Researcher: The target is a MerR family transcriptional regulator from Gammaproteobacteria: MYTVSQLAQRFQLSRTTLLYYEREGLLLPALRADNGYRWYGEAEVKRLEKIVSYRAYGMSVANILNLLNDTTPRCKRIY

The starting antibody Fv, numbered sequentially along each chain, is: VH: QVQLVQSGAEVKKPGASVKVSCKASGYTSTDNFINWVRQAPGQGLEWMGLIIPRNGLTNYAQKLQGRVTMTTDTSTSTAYMELRSLRSDDTAVYYCARVDIKLKEIYWGQGTLVTVSS VL: DIQMTQSPSSLSASVGDRVTITCKASQNVLEWLGWYQQKPGKAPKRLIYSASKLDSGVPSRFSGSGSGTEFTLTISNLQPEDFATYYCQQVEGYTNTFGQGTKLEIK

Modelled complex:
Amino acid sequence: MYTVSQLAQRFQLSRTTLLYYEREGLLLPALRADNGYRWYGEAEVKRLEKIVSYRAYGMSVANILNLLNDTTPRCKRIY
Amino acid sequence: QVQLVQSGAEVKKPGASVKVSCKASGYTSTDNFINWVRQAPGQGLEWMGLIIPRNGLTNYAQKLQGRVTMTTDTSTSTAYMELRSLRSDDTAVYYCARVDIKLKEIYWGQGTLVTVSS
Amino acid sequence: DIQMTQSPSSLSASVGDRVTITCKASQNVLEWLGWYQQKPGKAPKRLIYSASKLDSGVPSRFSGSGSGTEFTLTISNLQPEDFATYYCQQVEGYTNTFGQGTKLEIK
């Protein structure tokens, strides 16, 4: 499990980018802890790998979301 | 080895349309999309738009919205760009660039010169 | 569309020099910026993606930096084959826009 900062560091992305992806529904955390921390598991890591590949080649967030909508998970319960 | 071959040069009059083709040969994955980029003589690169073959989604440059249509034919691995209501400032070399996400490669066609003259 | 402004429009340099090219975006593009090289009569080639990541096969003398609205391409130890035109391209927005280009000439 990764925090948002650990996931950002692994992918050489900004925390702002990951929070933006959450707001757009592109990448949701696996869960949110009671203290407000976001936690990301291996499924989220694999999804982010795909997202980063599409982004690096010029596909917009909206296009990626549309491509992934059939398999986009519902927003996970926060506790 | 993936190669992109574009259709030949065209000369058009103002008000006409042009349709440039871009055929891929060799292995390509289904996880790809095609950009179209043009370059007027002595000028810089201009992004025209993209098309995603899997779902047909397109994004067009704002200045070209309404005049451009991008399509694909997956059975022939061919992409098309049609530009309508041509003007003299549409004179350019038109490039296709196929992005293969799995192979992490960008393949470019050889370019197609379109000349619009009155 | 997001406007991209490069500076300088052209520059002259010698083999072995270090040169810097700047690109400014009209709005925040985060890290989603690439740098391309184009030689006369040839299609462009991408050098840098995601602001600072080196594309496959690109020499390490090329580097990119920046985020948000201001980005730089740096070429160290300039080689004869580096004399070309360079373009930034933002890929954050719905559309992808190029800068106007920077022509790097031999002094």

Modeller: All structures and binding effects here are predictions drawn from computer-generated interfaces, not measurements.

Researcher: The first step is VH I52K + VL E31Y. VH I52 packs against target M59, N63 and L67, while VL E31 touches target L13 and hydrogen-bonds to T17 and the S14 backbone. Is complex formation favoured or disfavoured?

Modeller: Disfavoured, in the prediction. No reliable pose emerges, so neither the buried-charge risk of lysine nor the bulk of tyrosine can be singled out. The starting design remains the reference.

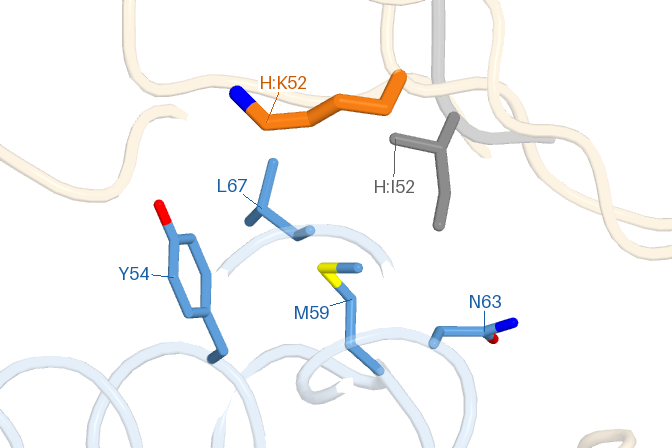
VH I52K near target Y54, M59, N63 and L67, with the old side chain gray, the new one orange and target residues blue. Only one of the repeated predictions is pictured each time, with dashes for its possible hydrogen bonds; the text counts only contacts that most of the models share.

Researcher: VH F33 rests on target Y57, G58 and M59, and VL E31 has its original contacts. Suppose I say VH F33L + VL E31I would impair recognition. True?

Modeller: Not true; predicted recognition stays about steady. Leucine keeps only M59, and isoleucine grazes target F11 and Q12 without glutamate's hydrogen bonds. The contacts don't explain why these losses are tolerated. The reference stands.

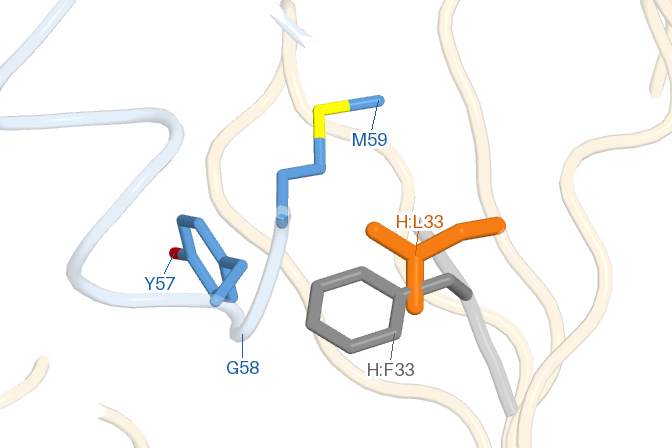
VH F33L beside target Y57, G58 and M59.

Researcher: VL W32 packs against target L13, R55 and A56, while VL S50 only brushes A56. Tell me if VL W32E + S50Y compromises binding.

Modeller: It doesn't; it strengthens predicted binding, and becomes the reference. Glutamate forms a salt bridge with target R55, which VL E92 stops pairing with. Tyrosine covers target L13, V52 and A56, and both new residues hydrogen-bond to target Y21. They plausibly cooperate, one taking over the nonpolar surface as the other meets the charge.

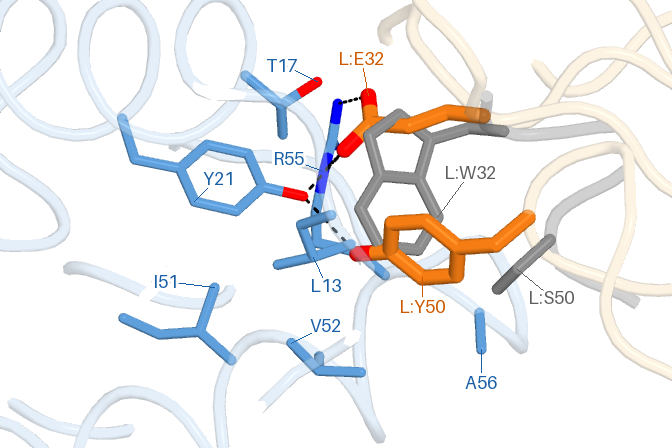
VL W32E + S50Y among target L13, Y21, V52, R55 and A56.

Researcher: VL E32 now holds target Y21 and R55, and VL Y94 skims target S60. Could VL E32W + Y94N cost the binder some grip?

Modeller: Yes, the predicted grip loosens, so the reference stays. Tryptophan lies against R55 and A56 but loses the salt bridge and Y21, even though VL E92 pairs with R55 again. Asparagine still only skims S60, making VL 32 the likelier cause.

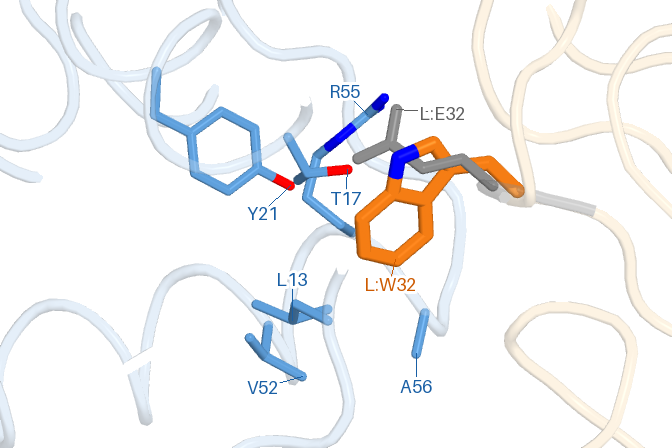
VL E32W near target Y21, R55 and A56.

Researcher: VL L30 packs against target Y20. Does VL L30Y favour or disfavour the complex?

Modeller: It is predicted to favour it, and is carried forward. Tyrosine keeps Y20, adds packing on target T16 and hydrogen-bonds to target R23. A broad ring with a polar tip seems suited to this partly polar helix face.

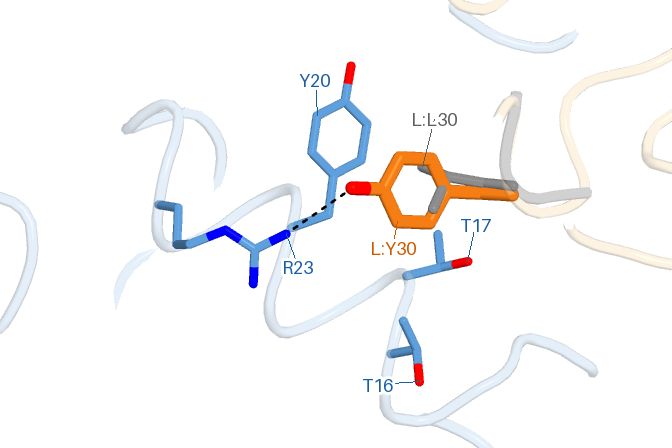
VL L30Y beside target T16, Y20 and R23.

Researcher: VH I52 sits against target M59 and N63. My claim is that VH I52F would impair recognition. True?

Modeller: True, predicted recognition is badly impaired. The ring reaches target L67 but leaves both earlier partners. Hydrophobicity alone is apparently not enough to replace isoleucine's fit, and the reference keeps it.

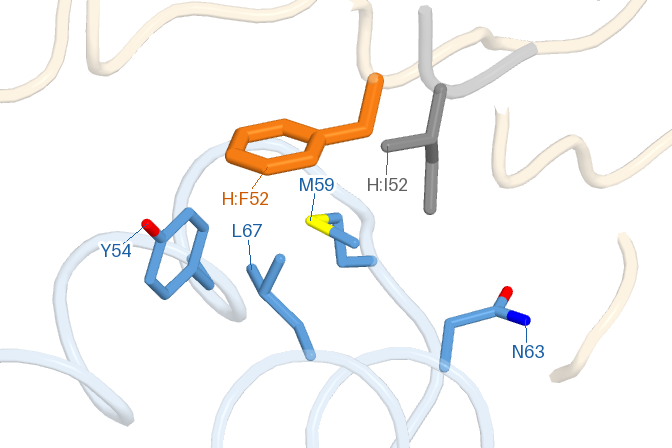
VH I52F near target M59, N63 and L67.

Researcher: VL Y94 makes only glancing contact with target S60. Tell me whether VL Y94K compromises binding.

Modeller: No, predicted binding is intact. Lysine is just as loosely engaged with S60, suggesting a tolerant position at the rim. The reference is unchanged.

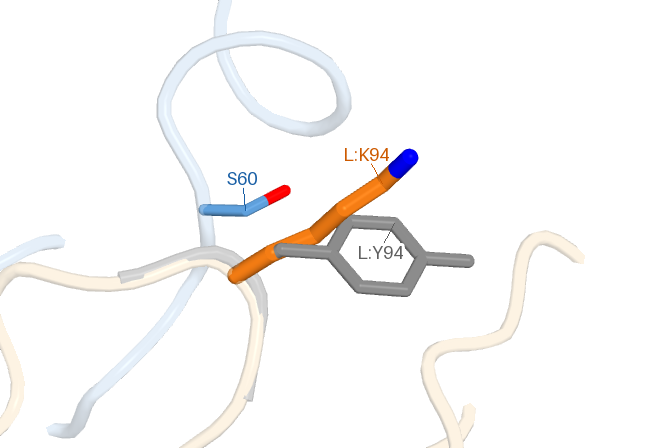
VL Y94K next to target S60.

Researcher: VH D31 packs against and hydrogen-bonds to target Y54. VL Y50 covers target L13, V52 and A56 and bonds to Y21. Could VH D31E + VL Y50H cost some grip?

Modeller: Yes, the modelled grip loosens greatly. Glutamate trades Y54 for a salt bridge with target K50, while the shorter histidine loses L13 and Y21. Either loss could matter, and the new charge pair does not appear to compensate. Neither mutation is kept.

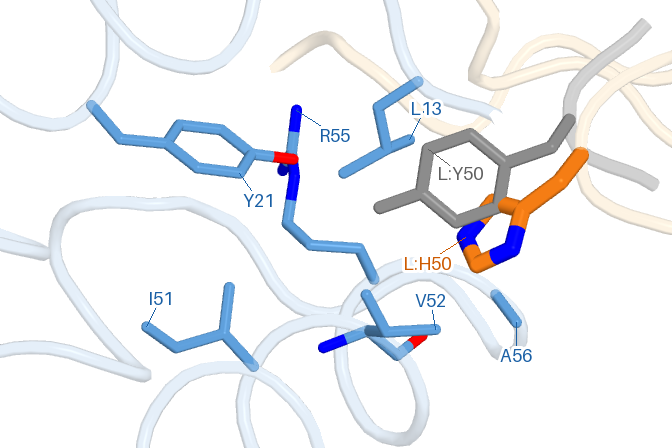
VL Y50H among target L13, Y21, V52 and A56.

Researcher: VL E31 hydrogen-bonds to target T17 and to both the backbone and side chain of S14. Is the complex favoured or disfavoured by VL E31Y alone?

Modeller: Strongly disfavoured in the prediction, with no trustworthy pose to inspect. A carboxylate can accept several hydrogen bonds at once, which a bulky ring with one hydroxyl probably cannot reproduce here. Glutamate stays.

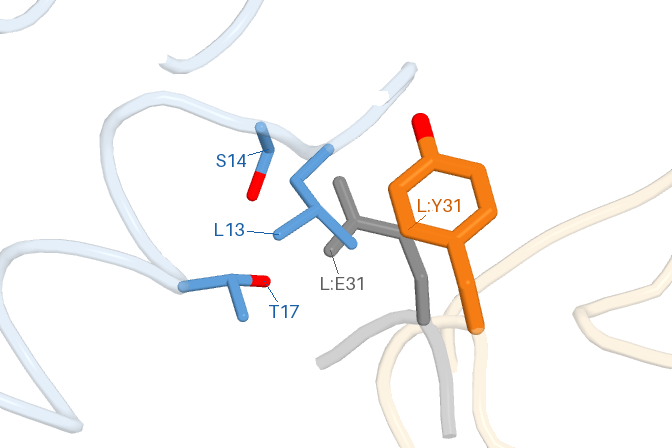
VL E31Y near target L13, S14 and T17.

Researcher: VL E92 packs against and hydrogen-bonds to target Y20, and its backbone bonds to target R55. Is it true that VL E92N would impair recognition?

Modeller: Not true; predicted recognition improves, giving a new reference. Asparagine keeps both hydrogen bonds, and VL R46 and VL N96 gain bonds to target Y57 and the G58 backbone, respectively. With VL E32 already paired to R55, a neutral amide may spare the cost of a second acid nearby.

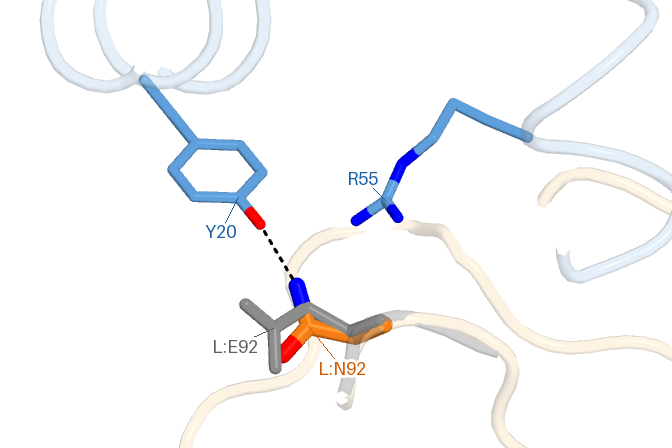
VL E92N beside target Y20 and R55.

Researcher: VH L50 lightly touches target G58 and N63, and VL E32 engages target Y21 and R55. Tell me if VH L50D + VL E32D compromises binding.

Modeller: Yes, predicted binding is severely compromised, and both are dropped. VL D32 keeps the salt bridge but no longer reaches Y21, and VL Y50 loses its bond to Y21 too. VH D50 adds a charge with no evident partner. Either could contribute.

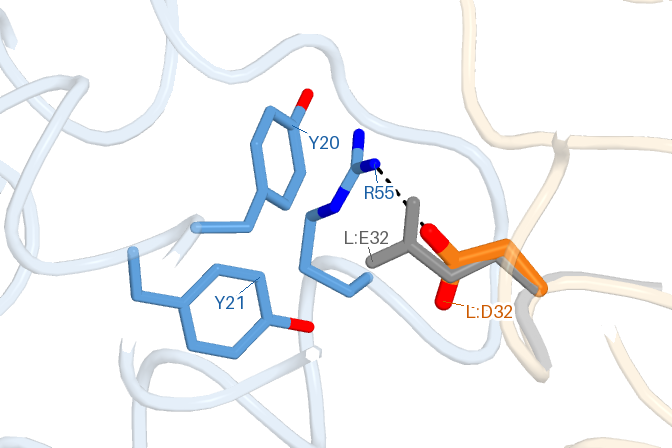
VL E32D near target Y20, Y21 and R55.

Researcher: VH V99 packs against target Y57. Could VH V99L cost the binder some grip?

Modeller: Yes, the computed grip loosens. Leucine still meets Y57, but the VH K104 backbone loses its hydrogen bond to that residue, and VH I101 leaves target S53. The extra bulk may displace the CDR-H3 loop. The reference keeps valine.

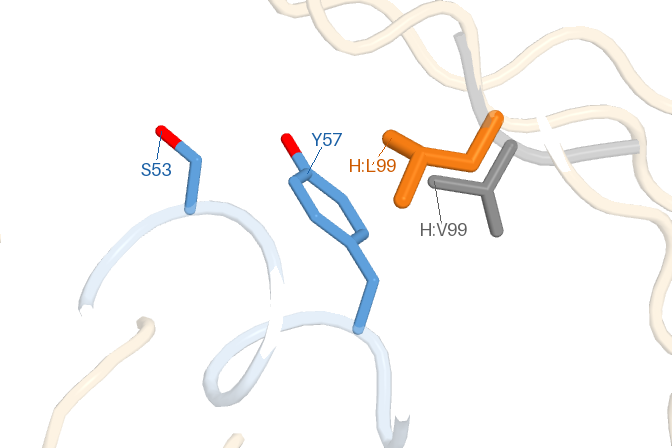
VH V99L beside target S53 and Y57.

Researcher: Take VL E31, bonded to target S14 and T17. Does VL E31S favour or disfavour the complex?

Modeller: It is predicted to disfavour it. Serine only grazes T17; although polar, it is probably too short to make those bonds. The reference stands.

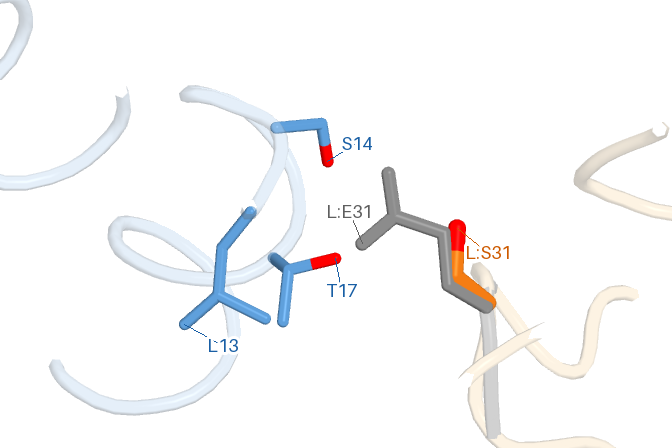
VL E31S near target L13, S14 and T17.

Researcher: VH F33 rests on target Y57 and M59, and VL Y94 skims target S60. Suppose I say VH F33L + VL Y94K would impair recognition. True?

Modeller: Not true; predicted recognition improves, and the pair joins the reference. Both new residues keep the old partners, while VH D31 loses target Y54, so the contacts don't explain the gain. Each mutation appeared in a neutral step on an earlier reference, and neither can take sole credit.

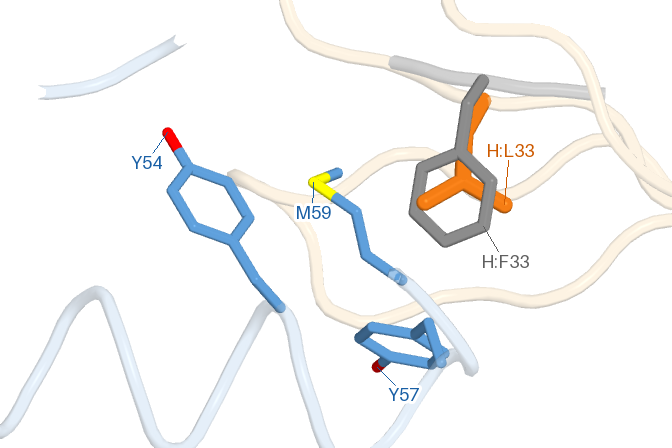
VH F33L beside target Y54, Y57 and M59.

Researcher: VL Y30 packs against target T16 and Y20 and bonds to R23. VL Y50 covers target L13, V52, R55 and A56 and bonds to Y21. Tell me if VL Y30F + Y50S compromises binding.

Modeller: Yes, predicted binding suffers heavily, so both tyrosines stay. Phenylalanine still packs well but has no hydroxyl for R23. Serine only brushes V52 and A56, a wider loss that probably weighs more, though the two aren't separated.

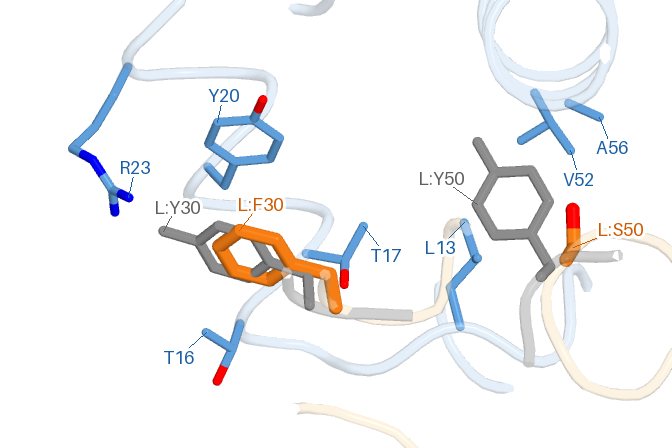
VL Y30F + Y50S among target L13, T16, Y20, R23, V52 and A56.

Researcher: VH I52 still contacts target M59 and N63. Could VH I52Y cost some grip?

Modeller: No, the predicted grip stays about as before. Tyrosine packs against target Y54, M59 and L67 and hydrogen-bonds to Y54. That bond may anchor the ring in a way phenylalanine cannot, though the reference has changed between those steps. Isoleucine is retained.

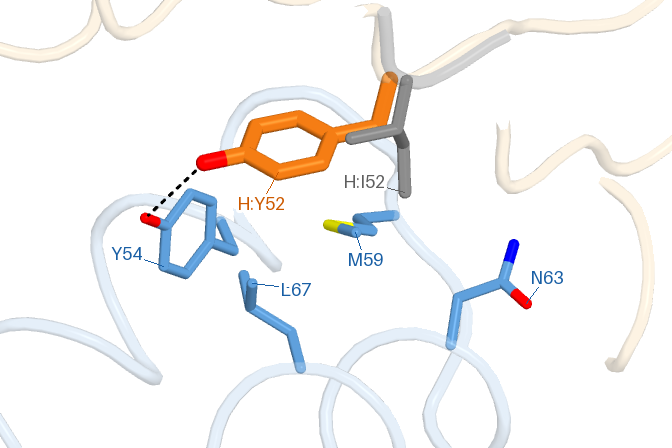
VH I52Y among target Y54, M59, N63 and L67.

Researcher: VH L57 packs against target N63 and N66, and VL E32 holds target Y21 and R55. Is the complex favoured or disfavoured by VH L57D + VL E32W?

Modeller: Strongly disfavoured, by prediction, so the reference stays. Aspartate swaps its packing for a hydrogen bond to N66. Tryptophan lies on target V52, R55 and A56 without the salt bridge, and VL Y30 loses target T16, Y20 and R23. That suggests a disturbed CDR-L1 loop, though aspartate may share the blame.

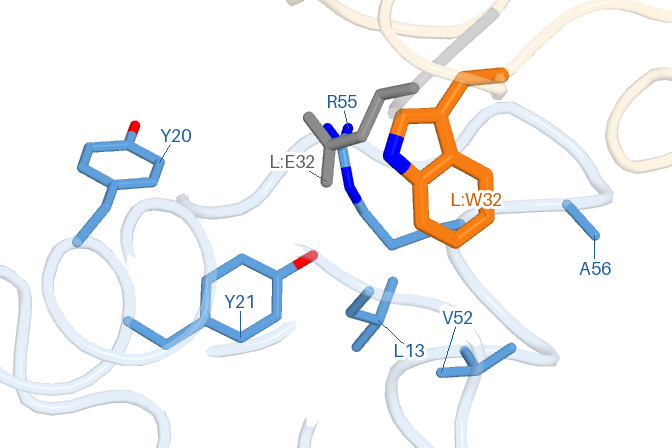
VL E32W near target Y20, Y21, V52, R55 and A56.

Researcher: VH L33 packs against target Y57 and M59, and VH N35 hydrogen-bonds to the Y57 backbone. Is it true that VH L33Y + N35T would impair recognition?

Modeller: True, predicted recognition is sharply impaired, and neither is kept. Tyrosine retains the packing and bonds to the Y57 backbone itself, but threonine makes no lasting contact, and VL N96 loses its bond to the target G58 backbone. The pair may upset the fit around this turn.

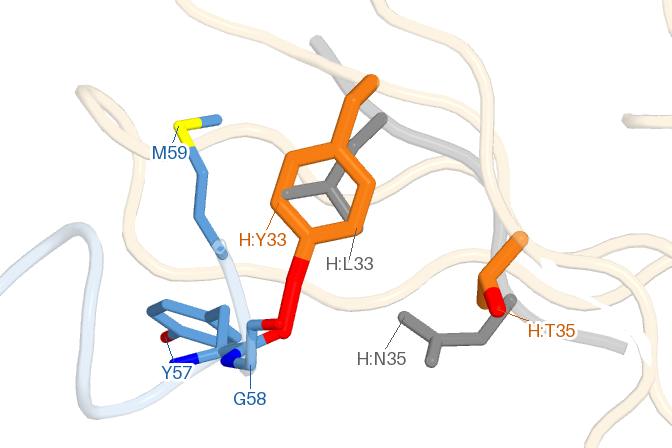
VH L33Y + N35T beside target Y57, G58 and M59.

Researcher: Which design is best overall?

Modeller: The one carrying VH F33L and VL L30Y + W32E + S50Y + E92N + Y94K. It is predicted to bind far better than the start, with a confidently modelled interface: VH: QVQLVQSGAEVKKPGASVKVSCKASGYTSTDNLINWVRQAPGQGLEWMGLIIPRNGLTNYAQKLQGRVTMTTDTSTSTAYMELRSLRSDDTAVYYCARVDIKLKEIYWGQGTLVTVSS VL: DIQMTQSPSSLSASVGDRVTITCKASQNVYEELGWYQQKPGKAPKRLIYYASKLDSGVPSRFSGSGSGTEFTLTISNLQPEDFATYYCQQVNGKTNTFGQGTKLEIK

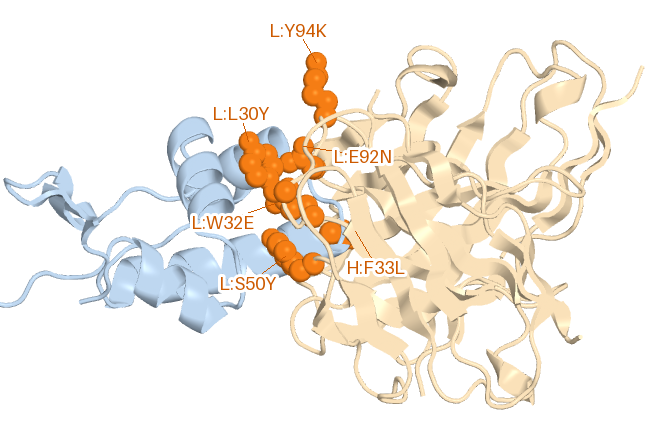
The whole final complex, with the target pale blue, the binder pale orange and side chains that differ from the start as orange spheres.

Researcher: What does this target want from a binder?

Modeller: The predictions favour a light chain that combines aromatic packing with polar groups of the right reach. That means tyrosine at VL 30 for target T16, Y20 and R23, and tyrosine at VL 50 for target L13, V52, A56 and Y21. Glutamate suits VL 31, facing target S14 and T17, and VL 32, linking target Y21 and R55. Neutral asparagine suits VL 92, while VL 94 seems tolerant.

Around target Y57, G58 and M59, they favour compact nonpolar residues, namely VH L33, I52 and V99, with VH N35 and VL N96 bonding to the target backbone. VH Y52 is tolerated.

They argue against VH F52, VH L99 and tyrosine or serine at VL 31. With less certainty, because the mutations came in pairs, they also discourage replacing VL E32, shrinking VL Y50 and putting acids at VH 50 or 57.